# Reading the interface between a minibinder and a HicB antitoxin

The target is a toxin-antitoxin system HicB family antitoxin from Campylobacterales.

Target sequence: METLSHKGYVGSIHYSHEDKVFWGKLELIDALVTFEANNAADLEVNFIDAVEDYLLLCAEQNVEPQKPFKGTFNVRVGSNLHKAAYISSLIEGVSMNKIVEEALFEHSVKLMNEHPEHKATLQAVIFETENGSTTAY

Starting binder: RRRRRRRFQLILLIRRDGDEFVLVLRFGRTDADGRRRVRRPVFDFRVPEDEAPALLELIRSLRSLREFDEFIREYIFKPFDIDEDDYFRLDER

Folding the sequences together gives this model.
């Protein structure tokens, strides 16, 4: 799935055959922020403006803008993997959070190596700073 | 041309106010140059704390322009008796 990125926010890209328009929304935040355009180039411009408009509205409403990737999320892994993660944490002397972080890191690196067409995107995300933009290239 | 006024760029923001949540809704339109233009917020809706999780789940489930439009009509325009055409009356550009 193709996505857009600006100031740490991620926008989805879709095409509506019914309305003959490109559109998207900001993902992984509780706010619903949508954008649309008649072509892909204008969609990216309007996405950037949508992020800026969201930040401005948050400021006007005295609301802290949500960040889509805070590092906290809920998963359901089943009891066997839950036990395995716990036992792994005891073996390595680290938290279950650390076990999960390492597993996600290792899997992400594996995908980066297996999918050269996505390598730059994954590499930038995996090794970027906490400011939400990449300068690694 | 935008004869259908229902295909808007939305900002729906949720904030807390005491024991309630407030939905703030703002519309943006694509003008004749293809540029996004954001309108002022037009609605502040108070939602009791015990109803907010279901509403947030519903908002998160919306995945298409049709669903966005249906949500706005069902949860905003209809309950508040807002004439969609009067609210979004604009000359075509």
């Amino acid at each position: 799935m193709e996505t857009l990125s600006h100031k740490g926010y991620v926008g989805s890209i879709h095409y509506s055959h019914e309305d003959k328009v490109f559109w998207g929304k900001l993902e992984l935040i509780d706010a619903l922020v949508t954008f649309e355009a008649n072509n892909a180039a204008d969609l990216e411009v309007n996405f950037i403006d949508a992020v800026e408009d969201y930040l401005l509205l948050c400021a006007e409403q005295n609301v802290e803008p949500q960040k889509p990737f805070k590092g906290t999320f809920n998963v359901r892994v089943g009891s066997n993997l839950h036990k395995a993660a716990y036992i792994s944490s005891l073996i390595e002397g680290v938290s279950m959070n650390k076990i999960v972080e390492e597993a996600l890191f290792e899997h992400s690196v594996k995908l980066m190596n297996e999918h050269p067409e996505h390598k730059a995107t994954l590499q930038a995300v995996i090794f970027e700073t906490e400011n939400g933009s990449t300068t690694a290239y | 041309r935008r004869r259908r006024r229902r295909r808007f760029q939305l900002i729906l923001l949720i904030r807390r106010d005491g024991d309630e949540f407030v939905l703030v809704l703002r519309f943006g339109r694509t003008d004749a140059d293809g540029r996004r233009r954001v309108r002022r917020p037009v609605f502040d809706f108070r939602v009791p704390e015990d109803e907010a999780p279901a509403l947030l789940e519903l908002i998160r489930s919306l995945r298409s322009l049709r669903e966005f439009d249906e949500f706005i009509r069902e949860y905003i325009f209809k309950p508040f008796d807002i004439d969609e055409d009067d609210y979004f009356r604009l000359d075509e550009r």

All structures here are computer models, and every effect on binding is predicted from them rather than measured.

## The binder's first strand and its neighbours

What happens when the starting binder, the first parent, takes tyrosine in place of Gln9 and alanine in place of Val24?

Predicted affinity increases, and this variant becomes the parent. Tyr9 gives up glutamine's hydrogen bond to the target's Glu36 backbone but reaches the target helix, lying against Asp49, Ala50 and Asp53 and hydrogen bonding to Asp53. Binder Phe8 gains a backbone bond to Glu36. Ala24 only grazes target Leu57 and Gln61, so tyrosine seems the likelier contributor.

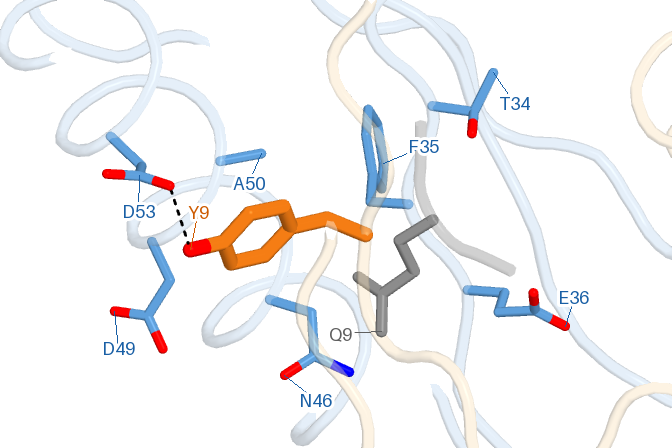
Tyrosine (orange) in place of Gln9 (gray), with target residues including Phe35, Asp49 and Asp53 in blue. Throughout, dashed lines are the polar contacts of just the one model drawn; a bond that most other predictions lack is treated as absent in the text.

How does the binder fare with tyrosine in place of Leu10 and histidine in place of Arg26?

Its predicted affinity falls sharply. Tyr10 keeps the backbone pairing with target Thr34 but loses leucine's contact with Leu32. On the second strand, His26 trades salt bridges to target Asp53 and Glu60 for a hydrogen bond to Gln61. This variant alone cannot separate the two losses.

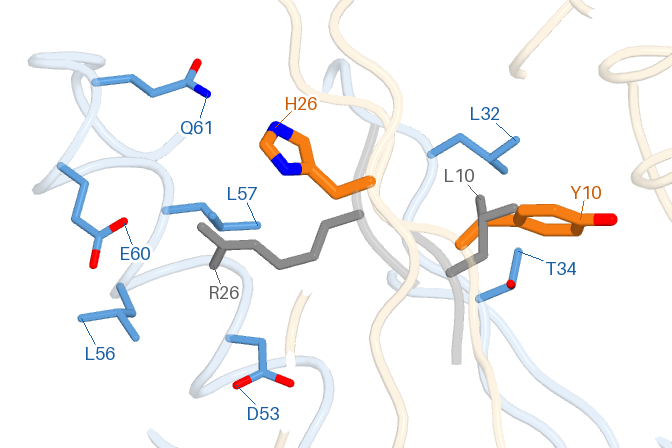
Histidine in place of Arg26 and tyrosine in place of Leu10, with target Leu32, Thr34, Asp53 and Glu60.

What about phenylalanine in place of Tyr9 with histidine in place of Leu10?

The variant ranks far worse than the parent. Phe9 lacks the hydroxyl that bonds to target Asp53, and in this model its ring hardly meets the target. His10 stays paired with target Thr34, but the contact with Leu32 again disappears.

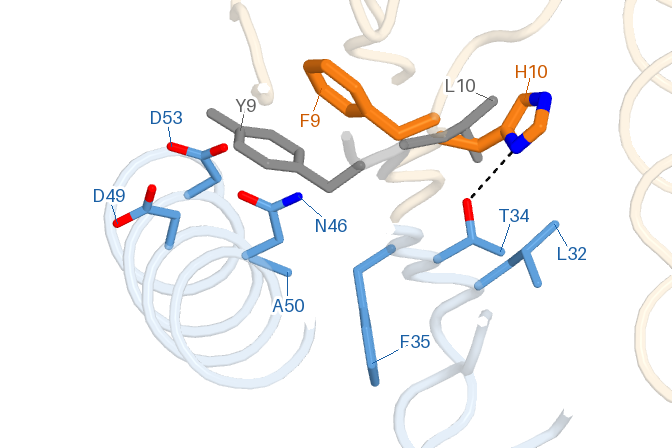
Phenylalanine in place of Tyr9 and histidine in place of Leu10, with target Leu32, Phe35 and Asp53.

What follows from asparagine in place of Arg1, arginine in place of Ile11, serine in place of Arg15 and threonine in place of Arg36?

Predicted affinity is much lower. Arg11 forms a salt bridge with target Asp53 but leaves Tyr54, and its charge may suit this partly nonpolar site poorly. Ser15 loses the hydrogen bond to target Gln61, and Thr36 loses the links to target Asn46 and Asp49. Position 1 makes no lasting contact either way.

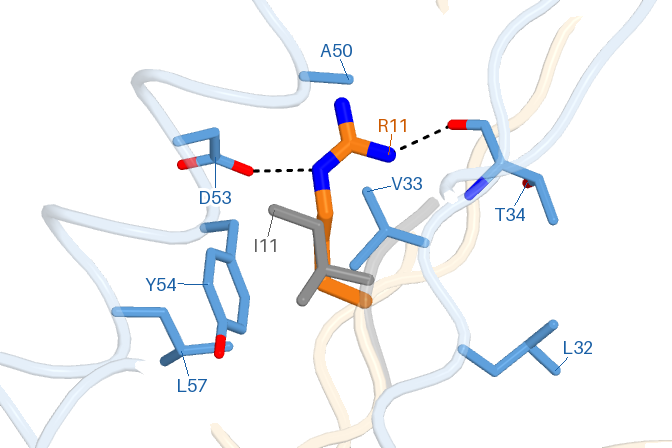
Arginine in place of Ile11, with target Val33, Asp53 and Tyr54.

## Around the target's Trp23 and Leu32

Where do glutamate in place of Asp44 and alanine in place of Leu65 take the design?

It is expected to be a weaker binder. The longer Glu44 gains a hydrogen bond to target Gln61. In the binder's second helix, however, Leu65 rests against target Trp23, which alanine scarcely reaches. That lost packing plausibly outweighs the new bond.

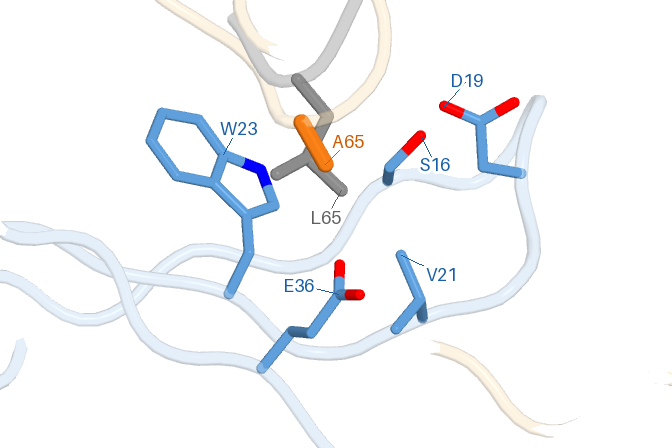
Alanine in place of Leu65, with target Val21, Trp23 and Glu36.

What is the effect of phenylalanine in place of Leu10 and leucine in place of Arg63?

Predicted affinity decreases. Position 63 only brushes target Trp23 before and after. Phe10 keeps its backbone bond to target Thr34 but loses Leu32, suggesting that being nonpolar is not enough here and that leucine's shape matters.

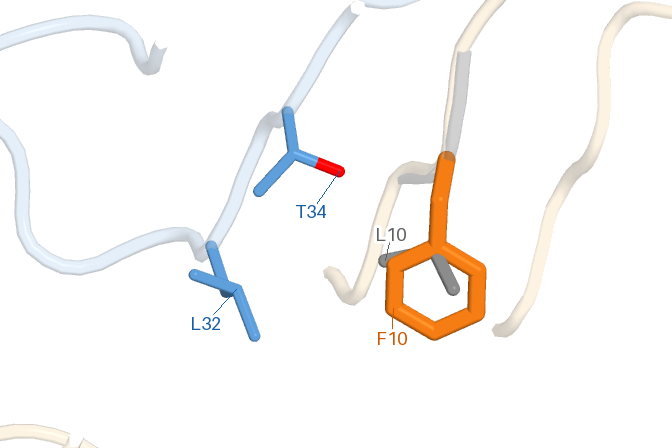
Phenylalanine in place of Leu10, with target Leu32 and Thr34.

How do phenylalanine in place of Leu12 and lysine in place of Arg40 compare with the parent?

This variant ranks worse. Phe12 retains the backbone pairing with target Leu32 and adds packing against it, while Lys40 loses only a glancing contact with target Glu60. The contacts do not explain the result.

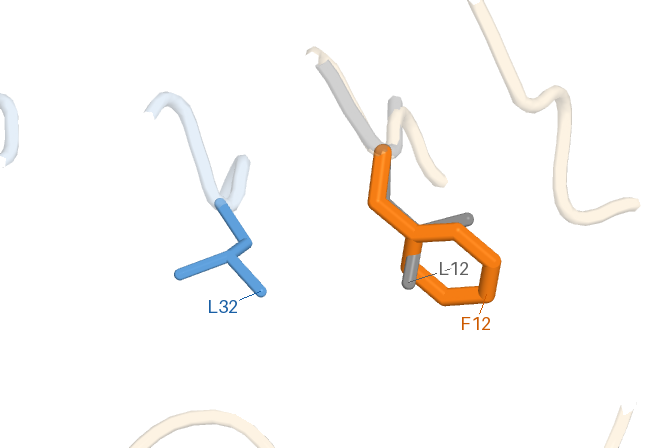
Phenylalanine in place of Leu12, beside target Leu32.

## Along the target's helix and paired strand

What comes of histidine in place of both Arg7 and Arg26?

Predicted affinity is about the same, and the parent is kept. His7 loses a salt bridge to target Glu36, although binder Arg3 picks one up. His26 still touches target Leu57 without bridging to Asp53 or Glu60. Those bridges seem dispensable, which points to the Leu10 change as the main cost in the earlier His26 variant.

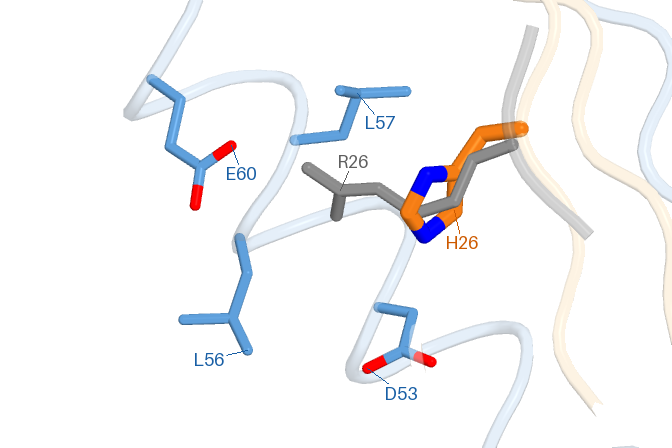
Histidine in place of Arg26, with target Asp53, Leu57 and Glu60.

What if the binder has glutamine in place of Leu10, arginine in place of Leu13, lysine in place of Arg66 and tryptophan in place of Phe68?

A far weaker binder is expected. Gln10 loses target Leu32, and Trp68 loses target Trp23 and Lys25. Arg13 leaves target Cys58 and engages Gln61 and Val63, apparently displacing binder Arg15. A new salt bridge from Lys66 to target Glu18 does not compensate.

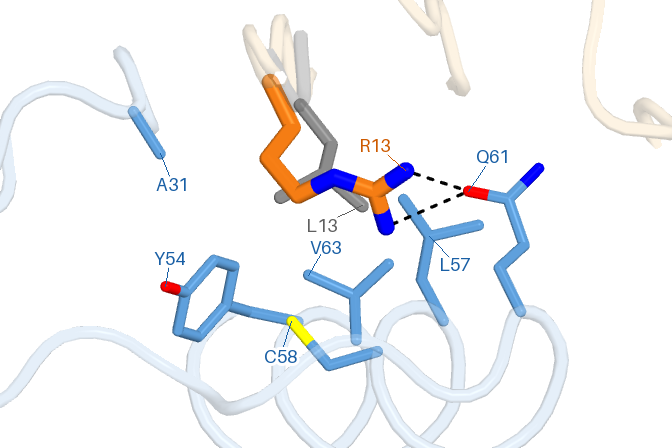
Arginine in place of Leu13, with target Tyr54, Leu57, Cys58, Gln61 and Val63.

How does the interface respond to histidine in place of Ile14 and asparagine in place of Arg15?

Predicted affinity falls steeply. Ile14 has only a faint contact with target Asp30 to lose, but the short Asn15 gives up both target Gln61 and Val63. Binder Phe8 also loses its backbone bond to target Glu36, so the disturbance may run along the strand.

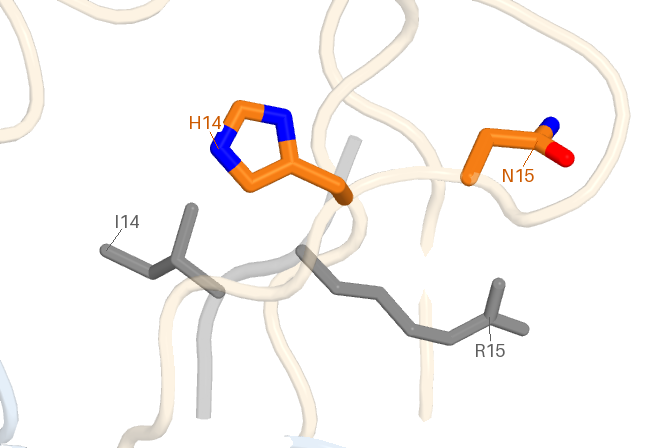
Asparagine in place of Arg15 and histidine in place of Ile14, with the parent overlaid on the new pose and no target residue near enough to draw.

What does glutamate in place of both Ala24 and Arg60 do?

Predicted affinity is lower. Glu24 reaches target Gln61, but binder Arg15 loses its hydrogen bond to that residue. In the binder's first helix, position 60 exchanges a salt bridge with target Asp30 for a negative charge beside it. Repulsion is a likely cost, though neither change is tested alone.

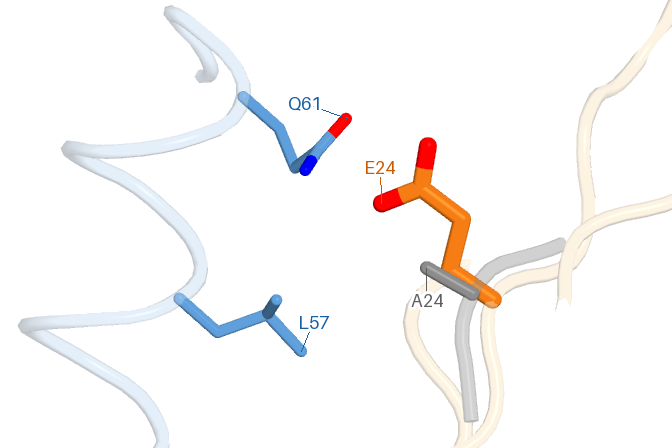
Glutamate in place of Ala24, with target Leu57 and Gln61.

What results from methionine in place of Leu10, asparagine in place of both Leu12 and Leu65, and serine in place of Arg66?

The variant ranks far worse. The binder shifts, and its strand pairing slips by one residue: positions 9 and 11 now bond to target Thr34 and Leu32, taking over from 10 and 12. Met10 faces target Val33 and the helix. Asn65 exchanges packing on target Trp23 for a hydrogen bond to Glu36, while position 66 stays peripheral. No single change can be blamed.

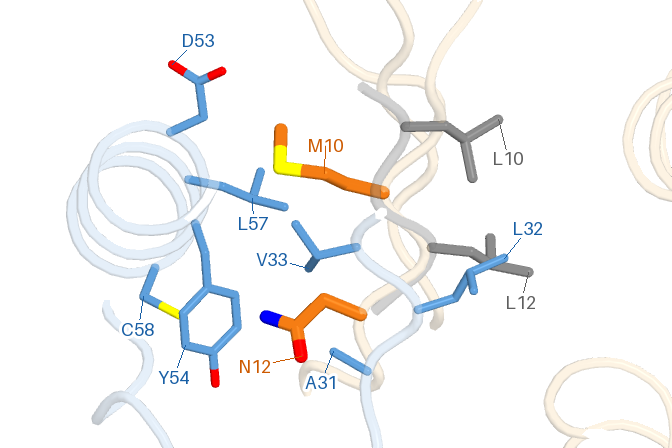
Methionine in place of Leu10 and asparagine in place of Leu12, with the parent overlaid on the new pose beside target Ala31, Leu32, Val33 and Tyr54.

## The binder's second helix and the ends of its first strand

How does the design fare with aspartate in place of Phe8 and arginine in place of Leu65?

Predicted affinity rises, and both changes pass into the new parent. Arg65 keeps the packing against target Trp23, extends to Val21 and forms salt bridges with Asp19 and Glu36. Its long chain and positive tip appear to suit a nonpolar patch bordered by acids. Asp8 makes the same contacts as Phe8, so arginine is the likelier source of the gain.

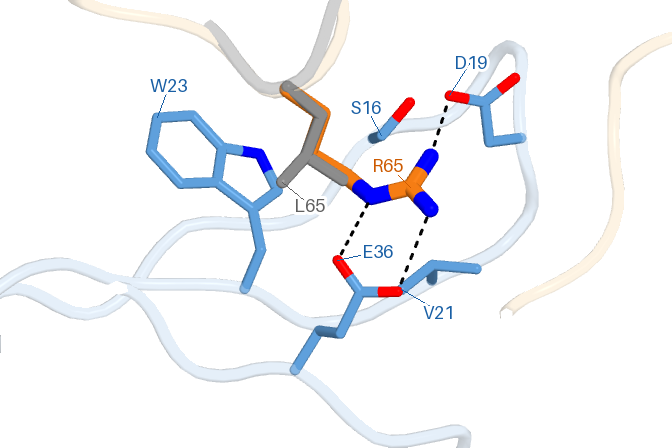
Arginine in place of Leu65, with target Asp19, Val21, Trp23 and Glu36.

What happens with tyrosine in place of Arg15, arginine in place of Thr30, threonine in place of Asp44 and lysine in place of Arg66?

This variant is expected to be a stronger binder and becomes the parent. Tyr15 preserves the hydrogen bond to target Gln61 and the contact with Val63, and adds packing against Gln61. Arg30 newly reaches target Val45 and forms a salt bridge with Asp49, as binder Arg37 loses its own. Positions 44 and 66 make little or no contact, so the gain probably comes from 15, 30 or both.

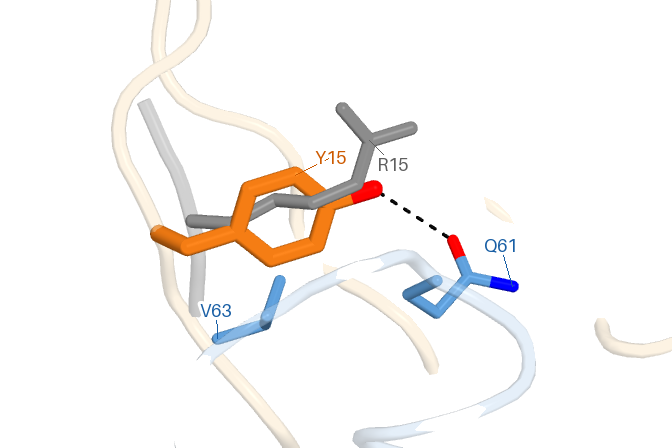
Tyrosine in place of Arg15, with target Gln61 and Val63.

What is the effect of glutamine in place of Asp8 and glutamate in place of Phe68?

Predicted affinity decreases. Gln8 adds hydrogen bonds to target Asn46 and Asp49, but binder Arg5 loses its hold on target Val21 and Glu36. Glu68 no longer reaches target Trp23 or Lys25 and puts a charge against nonpolar Leu32. Either disruption could be responsible.

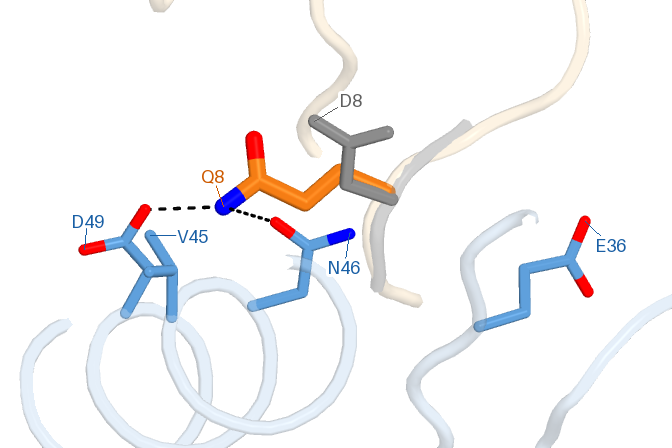
Glutamine in place of Asp8, with target Glu36, Asn46 and Asp49.

And phenylalanine in place of Tyr9 with valine in place of Phe68?

The variant ranks about level with the parent, which stays. Phe9 loses the hydrogen bond to target Asp53 but this time keeps tyrosine's packing, suggesting that the ring matters more than the hydroxyl. Val68 touches only target Thr34, so a smaller nonpolar side chain seems tolerable there.

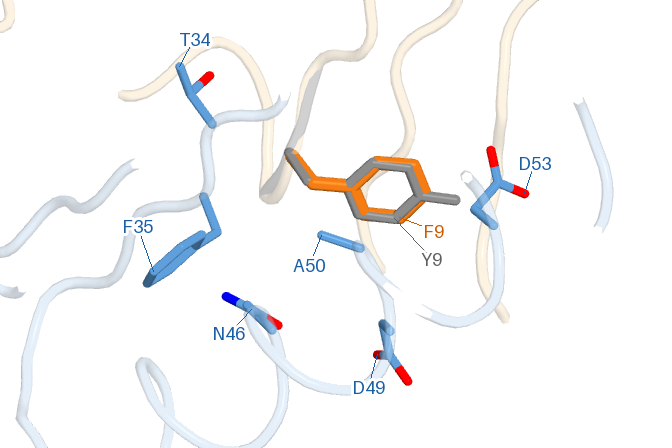
Phenylalanine in place of Tyr9, with target Phe35, Asp49, Ala50 and Asp53.

What follows from glycine in place of Arg3 and methionine in place of Arg30?

Predicted affinity holds roughly steady, and neither change is kept. Position 3 only skims the target either way. Met30 loses target Val45 and Asp49, but binder Arg37 resumes its salt bridge with Asp49, which may cover the loss.

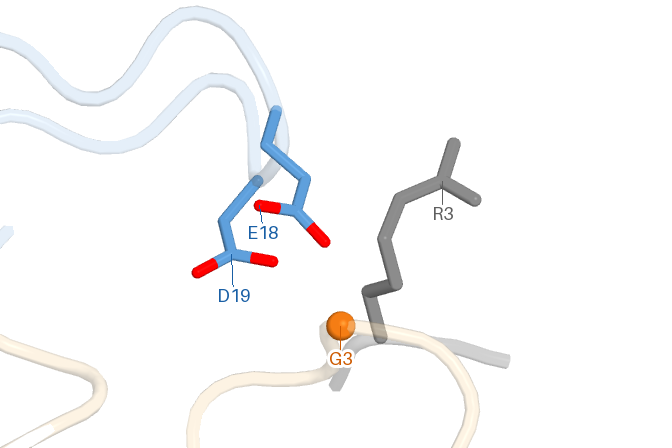
Glycine in place of Arg3, with target Glu18 and Asp19.

Where do threonine in place of Arg7, phenylalanine in place of Tyr9, glutamine in place of Leu13 and tyrosine in place of Phe68 leave the binder?

Its predicted affinity is lower. Thr7 gains a hydrogen bond to target Glu36, Phe9 loses one to Asp53, and both aromatic positions keep their packing. Polar Gln13 retains target Leu57 but loses Cys58 and Gln61. Since Phe9 can be tolerated, position 13 is the likeliest cost.

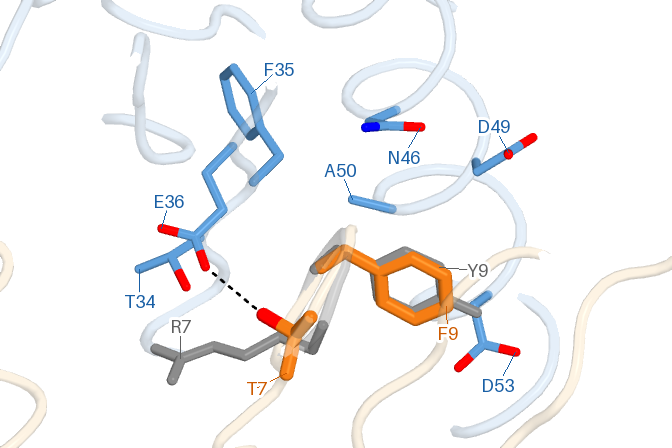
Phenylalanine in place of Tyr9 and threonine in place of Arg7, with target Phe35, Glu36 and Asp53.

## The whole interface

The best design overall carries Asp8, Tyr9, Tyr15, Ala24, Arg30, Thr44, Arg65 and Lys66. It ranks far better than the starting binder, and its interface is predicted with confidence.

Final binder: RRRRRRRDYLILLIYRDGDEFVLALRFGRRDADGRRRVRRPVFTFRVPEDEAPALLELIRSLRSRKEFDEFIREYIFKPFDIDEDDYFRLDER

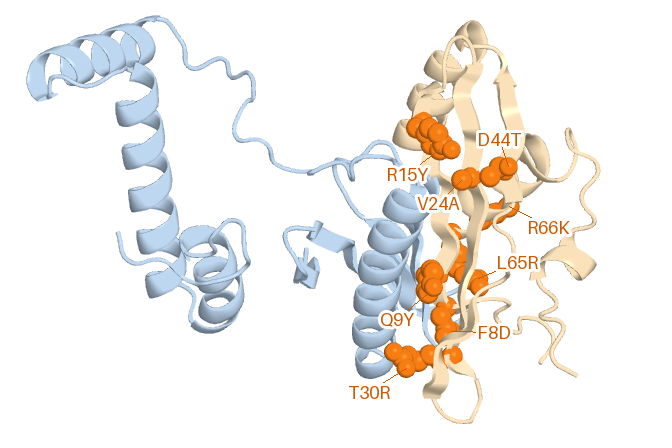
The final complex, with the target in pale blue, the binder in pale orange and the side chains that differ from the start as orange spheres.

The predictions favor a binder strand whose positions 8, 10 and 12 pair backbone to backbone with target Glu36, Thr34 and Leu32, with leucine at 10 and 12. Facing the target helix, they favor an aromatic ring at 9, nonpolar Ile11 and Leu13, and a long hydrogen-bonding side chain such as tyrosine at 15. Near target Trp23, they favor arginine at 65, which combines packing with salt bridges, and a nonpolar residue such as phenylalanine at 68. Binder arginines at 26, 30 and 60 complement the target's acids, though the first two appear replaceable.

The changes to avoid, inferred from variants that each alter several positions, are replacing Leu10 or Leu12, putting polar or charged groups at 11 or 13, shortening the side chain at 15 or 65, and placing a negative charge at 60 or 68.